Engineer: How does a nanobody grip a patch of helix and loop where greasy side chains sit among charged ones? The target is an archaeal DUF3800 domain-containing protein.

Target sequence: MDLDGYNDTTTSFFTLDACDGELATQIMRVLSLNKDEIESSWKQLLSDFPKIETRLRTQGIETPDVRMSINWDDAMILFTCSLEINNQQRPIQLGEQLSKERFGRFPWGNGSATKYLIEFLRPNKSLKDSKEAYDGMMKLIVKLDSFCQSEPLGDAKYANGLGGLTICGILDKNEAHELRKFFTGRMWSVSADEPLDGGVRDAIKHLVLILKSAERRGLGVMLRSHS

Starting nanobody: QVQLQESGGGLVQAGGSLRLSCAASEHDSRIVLSGWFRQAPGKEREFVAAIELKYGITYYADSVKGRFTISRDNAKRTQYLQMSSLKPEDTAVYYCAAARLFWDLDEPEDYNYWGQGTQVTVSS

Predicted structure:
């Protein structure tokens, strides 16, 4: 199935970006705090991870250690500070074609391949301990799909400063590696009710290619949606 | 601010059943995970069960698998823990909790909101 060939512009388009998943986790724990708790934790976070301050200053932020002074939404902060970049300050490519590093627009579930997998993956009951392995795999898919909240983080139409992207979820390098192992292992099967012939297999094949690229580089992955 | 309130605890004989409820005082669309923890005297608070709210996927500690069922009311502001085949070892204060991040579902520090707890005592 060609994920790039689906021509329904009313559905979401999805990308997977290389990220520092452990740093992303620490950033999100702080950003999810209530307003009266956030500033001290934010200052401590920048002290513990100088990379954050560097990234924000490079973008012209004059007081990066004061969260309320940064007129960006949480998604833009998370993306900017955790995205993995190469020596030329460009995002690390996880695919072989620039226009196809993107996860694409899946022809079901408003474009979401991860939602399709959540709906139509099943345990491989012919294997010992398949239920436990399936539960572990499903936990990682759900975390990639919606780790931050029930809706994607960020606002594509954010008007109060810098925004305009949305983040679905993040896996750190170990989680990405474990998910790839579950997929390439024989621990799953496909629901008899699958609406797209070969859809689960195709979504897994594409995701495995991206996860292997991240794994080779020791990187996490961030799923973003684009409306 | 969201406040959680447990109910349904009490004394029950071994082999019996009990249903705990957890009501939220208001809706918070940022909550992605609801769960139950328990704490027996002299022990650390331990994970019991959780339900992920977007897809309704449930998770259980090994010690309660097959005996306990977590569920959520259609109103989305009340969750339940159905406990069956209760053992004296299940005696504890049970806490409901909610999280804004789906991170480590069995780690108490990842939960933002907590109830005050309800006692469950299982007599032999």
């Amino acid at each position: 199935m060609d994920l790039d060939g689906y021509n329904d512009t009313t559905t979401s388009f999805f990308t997977l970006d290389a990220c520092d998943g452990e740093l992303a986790t620490q950033i999100m724990r702080v950003l999810s705090l209530n307003k009266d708790e956030i500033e001290s934790s934010w200052k401590q976070l920048l002290s513990d991870f100088p990379k954050i301050e560097t990234r924000l200053r490079t973008q012209g932020i004059e007081t990066p250690d004061v969260r309320m002074s940064i007129n960006w939404d949480d998604a833009m902060i998370l993306f900017t500070c955790s995205l993995e970049i190469n020596n030329q300050q460009r995002p690390i490519q996880l695919g072989e074609q620039l226009s196809k590093e993107r996860f694409g627009r899946f022809p079901w579930g408003n474009g979401s391949a991860t939602k399709y997998l959540i709906e139509f993956l099943r345990p491989n009951k012919s294997l010992k301990d398949s239920k436990e392995a399936y539960d572990g795999m499903m936990k990682l898919i759900v975390k990639l799909d919606s780790f931050c909240q029930s809706e994607p983080l960020g606002d594509a139409k954010y008007a109060n400063g810098l925004g305009g992207l949305t983040i679905c979820g993040i896996l750190d390098k170990n989680e990405a590696h474990e998910l790839r192992k579950f997929f390439t292992g024989r621990m799953w099967s496909v629901s008899a009710d699958e609406p797209l012939d070969g859809g689960v297999r195709d979504a897994i094949k594409h995701l495995v290619l991206i996860l292997k690229s991240a794994e080779r580089r020791g990187l996490g992955v961030m799923l973003r949606s684009h409306s | 601010q969201v406040q959680l309130q447990e109910s349904g605890g009490g004394l029950v004989q071994a082999g019996g059943s009990l249903r705990l409820s957890c009501a939220a005082s208001e809706h918070d669309s940022r909550i992605v995970l609801s769960g139950w923890f328990r704490q027996a005297p002299g022990k650390e608070r331990e994970f019991v069960a959780a339900i992920e709210l977007k897809y309704g996927i449930t998770y259980y500690a090994d010690s309660v698998k097959g005996r306990f069922t977590i569920s959520r009311d259609n109103a989305k502001r009340t969750q339940y823990l159905q406990m069956s085949s209760l053992k004296p070892e299940d005696t504890a204060v049970y806490y409901c909790a909610a999280a804004r991040l789906f991170w480590d579902l069995d780690e108490p520090e990842d939960y933002n909101y907590w109830g005050q707890g309800t006692q469950v005592t299982v007599s032999s």

Analyst: It has to cover nonpolar surface while leaving nearby charges paired or in water. In the starting model, the binder's CDR2 lies against target Ile118, Met138, Val142 and Asp145, while CDR3 reaches from Met28 and Arg29 to Phe147. Numbering is sequential along each chain, without an antibody scheme. All structures and binding effects here are computed, and none is measured.

Engineer: Take E52G with D110Y. Binder Glu52 in CDR2 rests on target Val142, and Asp110 in CDR3 forms a salt bridge with target Arg29.

Analyst: This mutant ranks far worse than the start and has no reliable pose. Glycine removes a side chain and tyrosine cannot supply an ion pair, so either could be responsible.

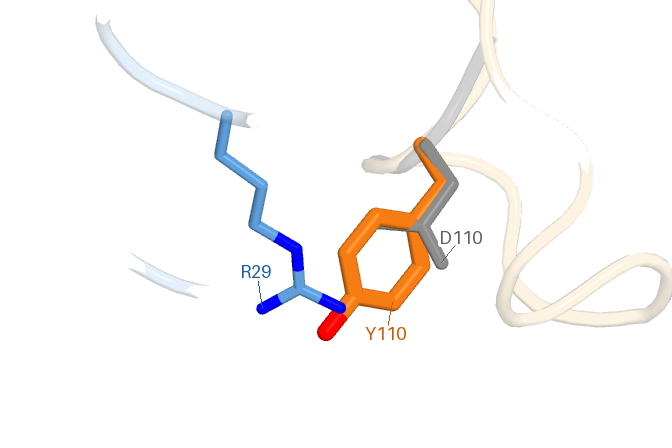
D110Y is overlaid on the starting pose near Arg29, with the old side chain gray, the new one orange and target residues blue. Each close-up shows one of several predicted models, with close polar atoms joined by dashes; some don't hold up in repeat predictions, and the text doesn't count them.

Engineer: What about Y55L with F102V? Tyr55 in CDR2 touches target Ile118 and hydrogen-bonds to Asp145. Phe102 in CDR3 lies against target Val142, Lys143 and Phe147, with a backbone hydrogen bond to the last.

Analyst: It ranks far worse, and its placement is uncertain. Both rings and the tyrosine hydroxyl go together, which suggests that greasiness alone is insufficient in at least one position.

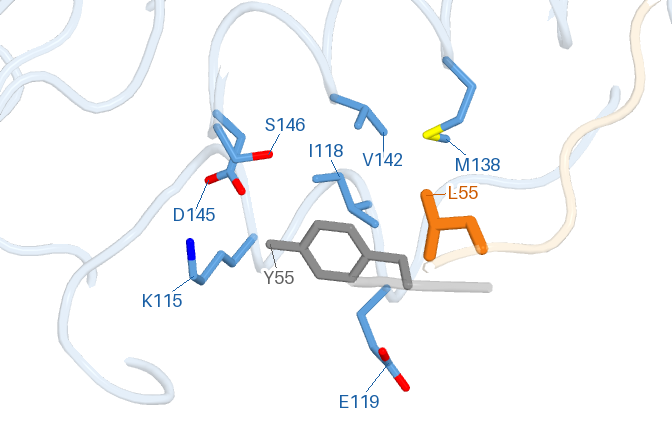
Y55L is shown with target residues including Ile118, Val142 and Asp145.

Engineer: Suppose that same Phe102 changes through F102Y, alongside D104N. Asp104 in CDR3 only grazes target Arg29.

Analyst: The mutant ranks worse, with no dependable pose to inspect. The added hydroxyl may fit poorly in a nonpolar spot, or the lost negative charge near Arg29 may matter.

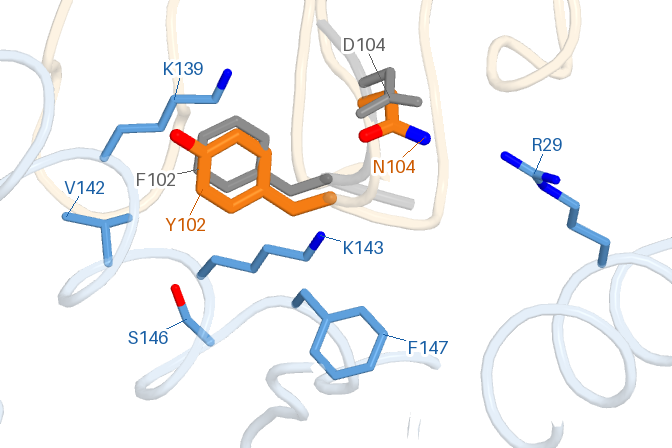
F102Y and D104N appear with target residues including Arg29, Val142 and Phe147.

Engineer: And E52D with W103G? Glu52 touches target Val142, while Trp103 in CDR3 hydrogen-bonds to target Thr25 and leans on Thr25, Lys143 and Phe147.

Analyst: The modelled interaction gets much stronger, and this becomes the working design. Asp52 still meets Val142, Gly103 just brushes Lys143, and binder Phe102 gains contact with target Lys139. Removing the bulky indole may let the loop settle better, although the shorter acid could also contribute.

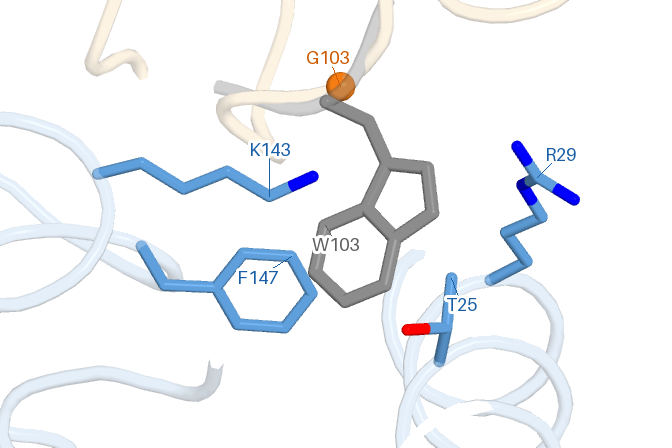
W103G is shown with target Thr25, Arg29, Lys143 and Phe147.

Engineer: How does L101I do? In the working design, Leu101 of CDR3 sits against target Met28, Arg29 and Phe147.

Analyst: It ranks better and is carried forward. Ile101 touches the same residues, so the contacts do not explain the gain. Branching closer to the backbone may steady the loop or improve the fit.

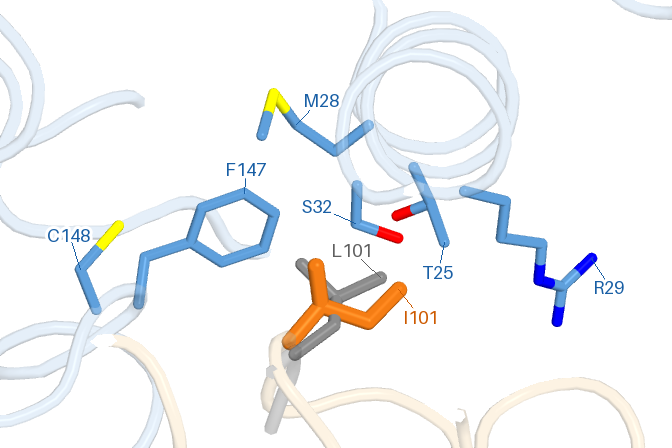
L101I is shown among target residues including Met28, Arg29 and Phe147.

Engineer: Consider R100K with I101G. Arg100 in CDR3 rests on target Ser32 and hydrogen-bonds to its backbone, and Ile101 holds the contacts you just described.

Analyst: The modelled interaction gets much weaker. Lys100 keeps the hydrogen bond but loses the close fit against Ser32, and Gly101 hardly reaches Phe147. Uncovering that nonpolar patch is a plausible cause, though the lysine may share the blame.

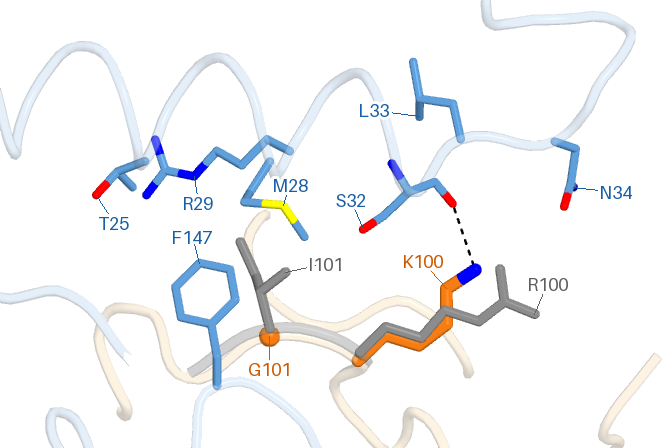
R100K and I101G appear with target residues including Met28, Ser32 and Phe147.

Engineer: What happens with I31H and L105E? Ile31 in CDR1 has no lasting target contact, and Leu105 in CDR3 lies along target Lys139.

Analyst: That pair ranks worse. His31 grazes target Ser150, and Glu105 forms a salt bridge with Lys139. An exposed ion pair may not repay the loss of leucine against the lysine's carbon chain, but histidine's effect cannot be separated out.

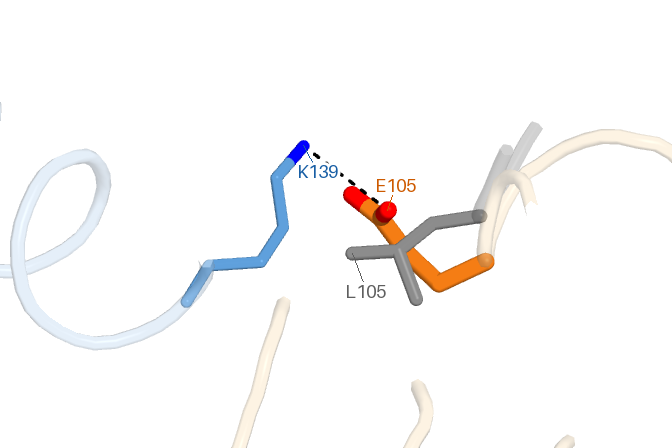
L105E is shown beside target Lys139.

Engineer: Take Y55A with I101Y. Tyr55 now touches target Ile118, Val142 and Asp145, keeping its hydrogen bond, while Ile101 meets target Met28, Arg29 and Phe147.

Analyst: The mutant ranks far worse, and no trustworthy pose emerges. Alanine gives up the ring and hydroxyl, while tyrosine may crowd the space that isoleucine fills. Either would be a reasonable explanation.

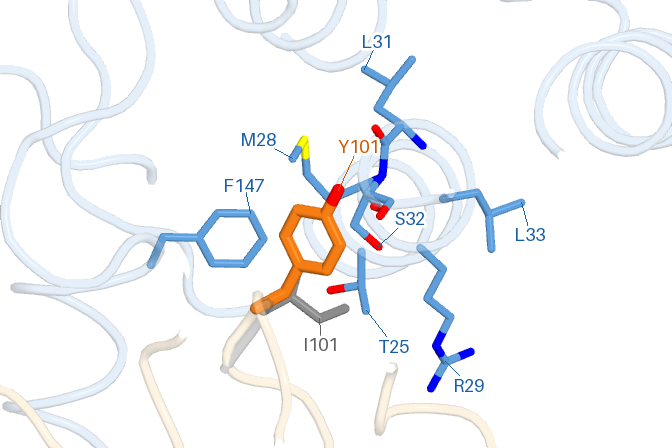
I101Y is overlaid on the working design's pose near target Met28, Arg29 and Phe147.

Engineer: What about I31V alone, trimming that isoleucine with no stable target partner?

Analyst: It ranks about the same, so Ile31 stays. Val31 only skims target Ser150, suggesting that the position lies at the margin of the interface.

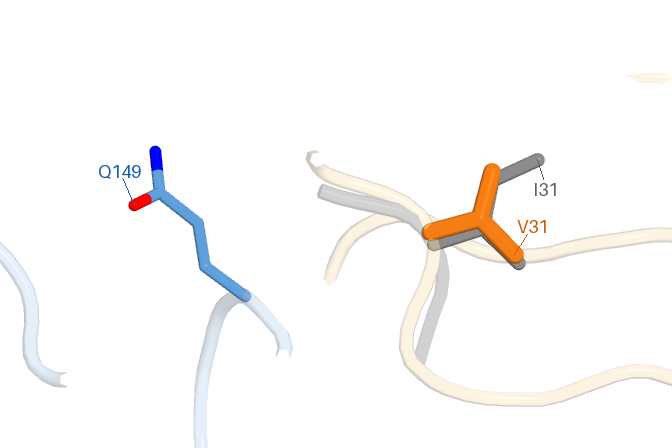
I31V is shown near target Gln149.

Engineer: And I31Y, putting a ring in the same place?

Analyst: The modelled interaction is essentially unchanged, and the working design stands. Tyr31 brushes target Gln149, while binder Tyr55 loses contact with Val142. Position 31 seems to tolerate different sizes without rewarding them.

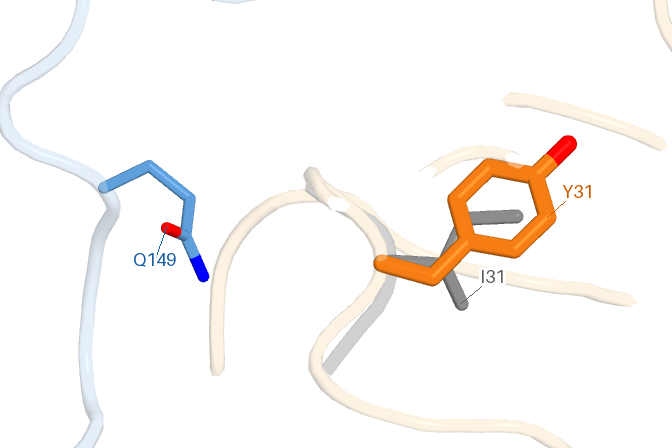
I31Y is shown near target Gln149.

Engineer: How does E107R fare? Glu107 in CDR3 makes only glancing contact with target Arg29.

Analyst: It ranks better and joins the working design. Arg107 lies against Arg29 despite their like charges. Arginines can stack their flat guanidinium groups, and nearby binder acids might offset the repulsion, though both ideas are inferences.

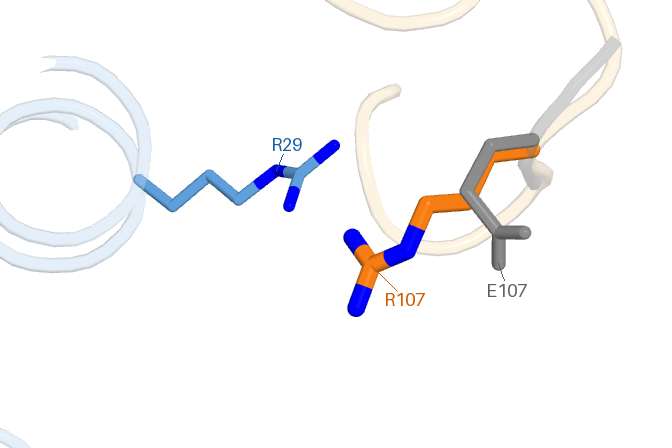
E107R is shown beside target Arg29.

Engineer: Consider D52R with Y113I. Asp52 rests on target Val142, and Tyr113 in CDR3 only just reaches target Asn34.

Analyst: This ranks far worse, with the binding pose left in doubt. A long cation may not fit where the short acid sits, or losing Tyr113 may disturb the base of the loop.

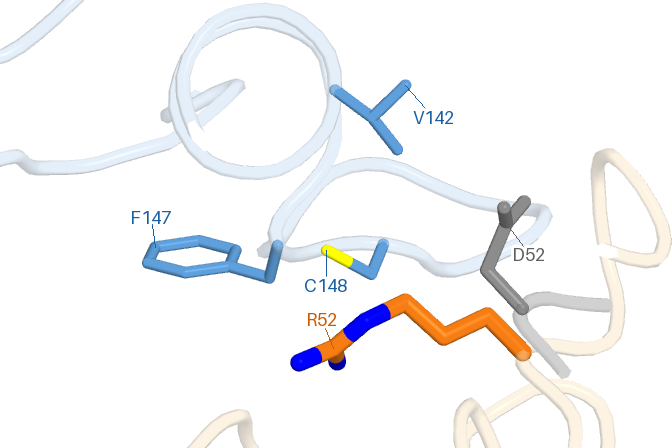
D52R is shown with target Val142, Phe147 and Cys148.

Engineer: What about R107I, replacing the arginine that lies against target Arg29?

Analyst: The modelled interaction gets weaker, so Arg107 stays. Ile107 finds no lasting partner, and a new hydrogen bond from binder Gln1 to target Asn34 does not compensate. Since arginine outranks both glutamate and isoleucine here, its reach and flat end probably matter more than simple charge matching.

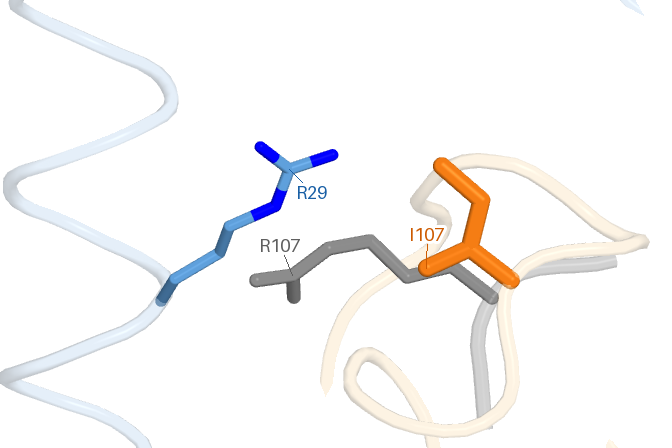
R107I is shown near target Arg29.

Engineer: And F102P? Phe102 contacts target Lys139, Val142, Lys143 and Phe147, and still has its backbone hydrogen bond to Phe147.

Analyst: The mutant ranks far worse. Pro102 touches Met28 and Phe147, but the other contacts and the hydrogen bond disappear. Elsewhere, binder Arg30 loses its salt bridge to target Asp74, Arg100 and Ile101 loosen from Ser32 and Met28, and binder Lys54 approaches the like-charged target Lys115. Proline lacks both an aromatic ring and a backbone NH, and its rigidity probably shifts the loop.

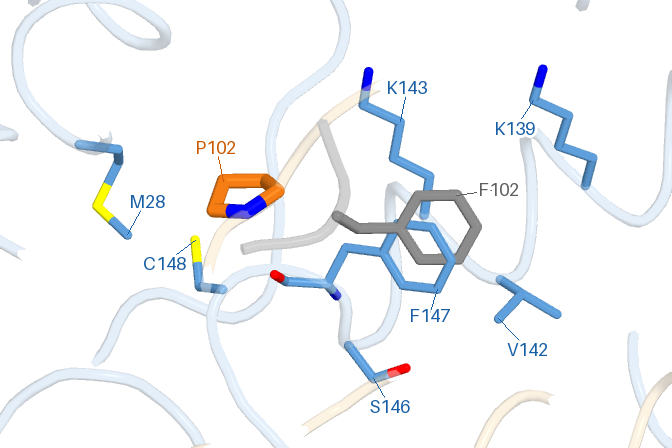
F102P appears among target residues including Met28, Val142, Lys143 and Phe147.

Engineer: Which design comes out best overall?

Analyst: The one carrying E52D, L101I, W103G and E107R. It ranks far better than the start, and its interface is predicted with confidence.

Final nanobody: QVQLQESGGGLVQAGGSLRLSCAASEHDSRIVLSGWFRQAPGKEREFVAAIDLKYGITYYADSVKGRFTISRDNAKRTQYLQMSSLKPEDTAVYYCAAARIFGDLDRPEDYNYWGQGTQVTVSS

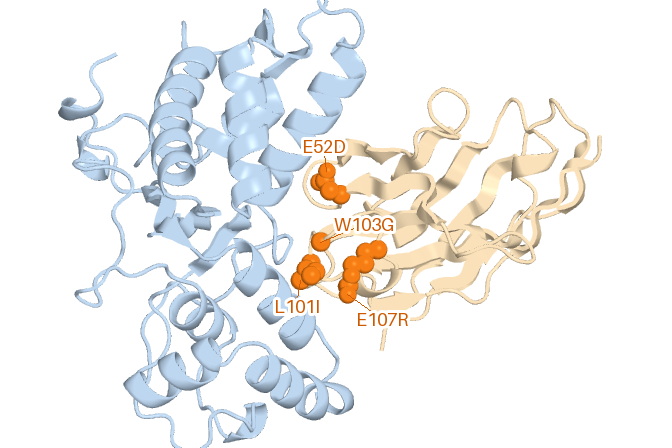
The final complex shows the target in pale blue, the binder in pale orange and the side chains changed from the start as orange spheres.

Engineer: So what does this target want from a binder?

Analyst: The predictions favor a nonpolar center in CDR3, with Phe102 against target Val142, Lys143 and Phe147, its backbone hydrogen bond intact, and Ile101 against Met28. Around target Arg29, the best design offers salt bridges from Asp104 and Asp110, plus contact from Arg107. Binder Arg100 hydrogen-bonds to Ser32 and Asn34, and Leu105 covers Lys139. In CDR2, Tyr55 spans target Ile118 and Val142, and both it and Lys54 engage Asp145.

A short acid at binder position 52 and glycine at 103 are favored as a pair, while position 31 accepts valine or tyrosine without gain. The clearest things to avoid are proline at 102 and isoleucine at 107. Replacing Tyr55, making position 101 tiny or bulky, and putting glycine or arginine at 52 also look risky, though that evidence comes only from paired mutations.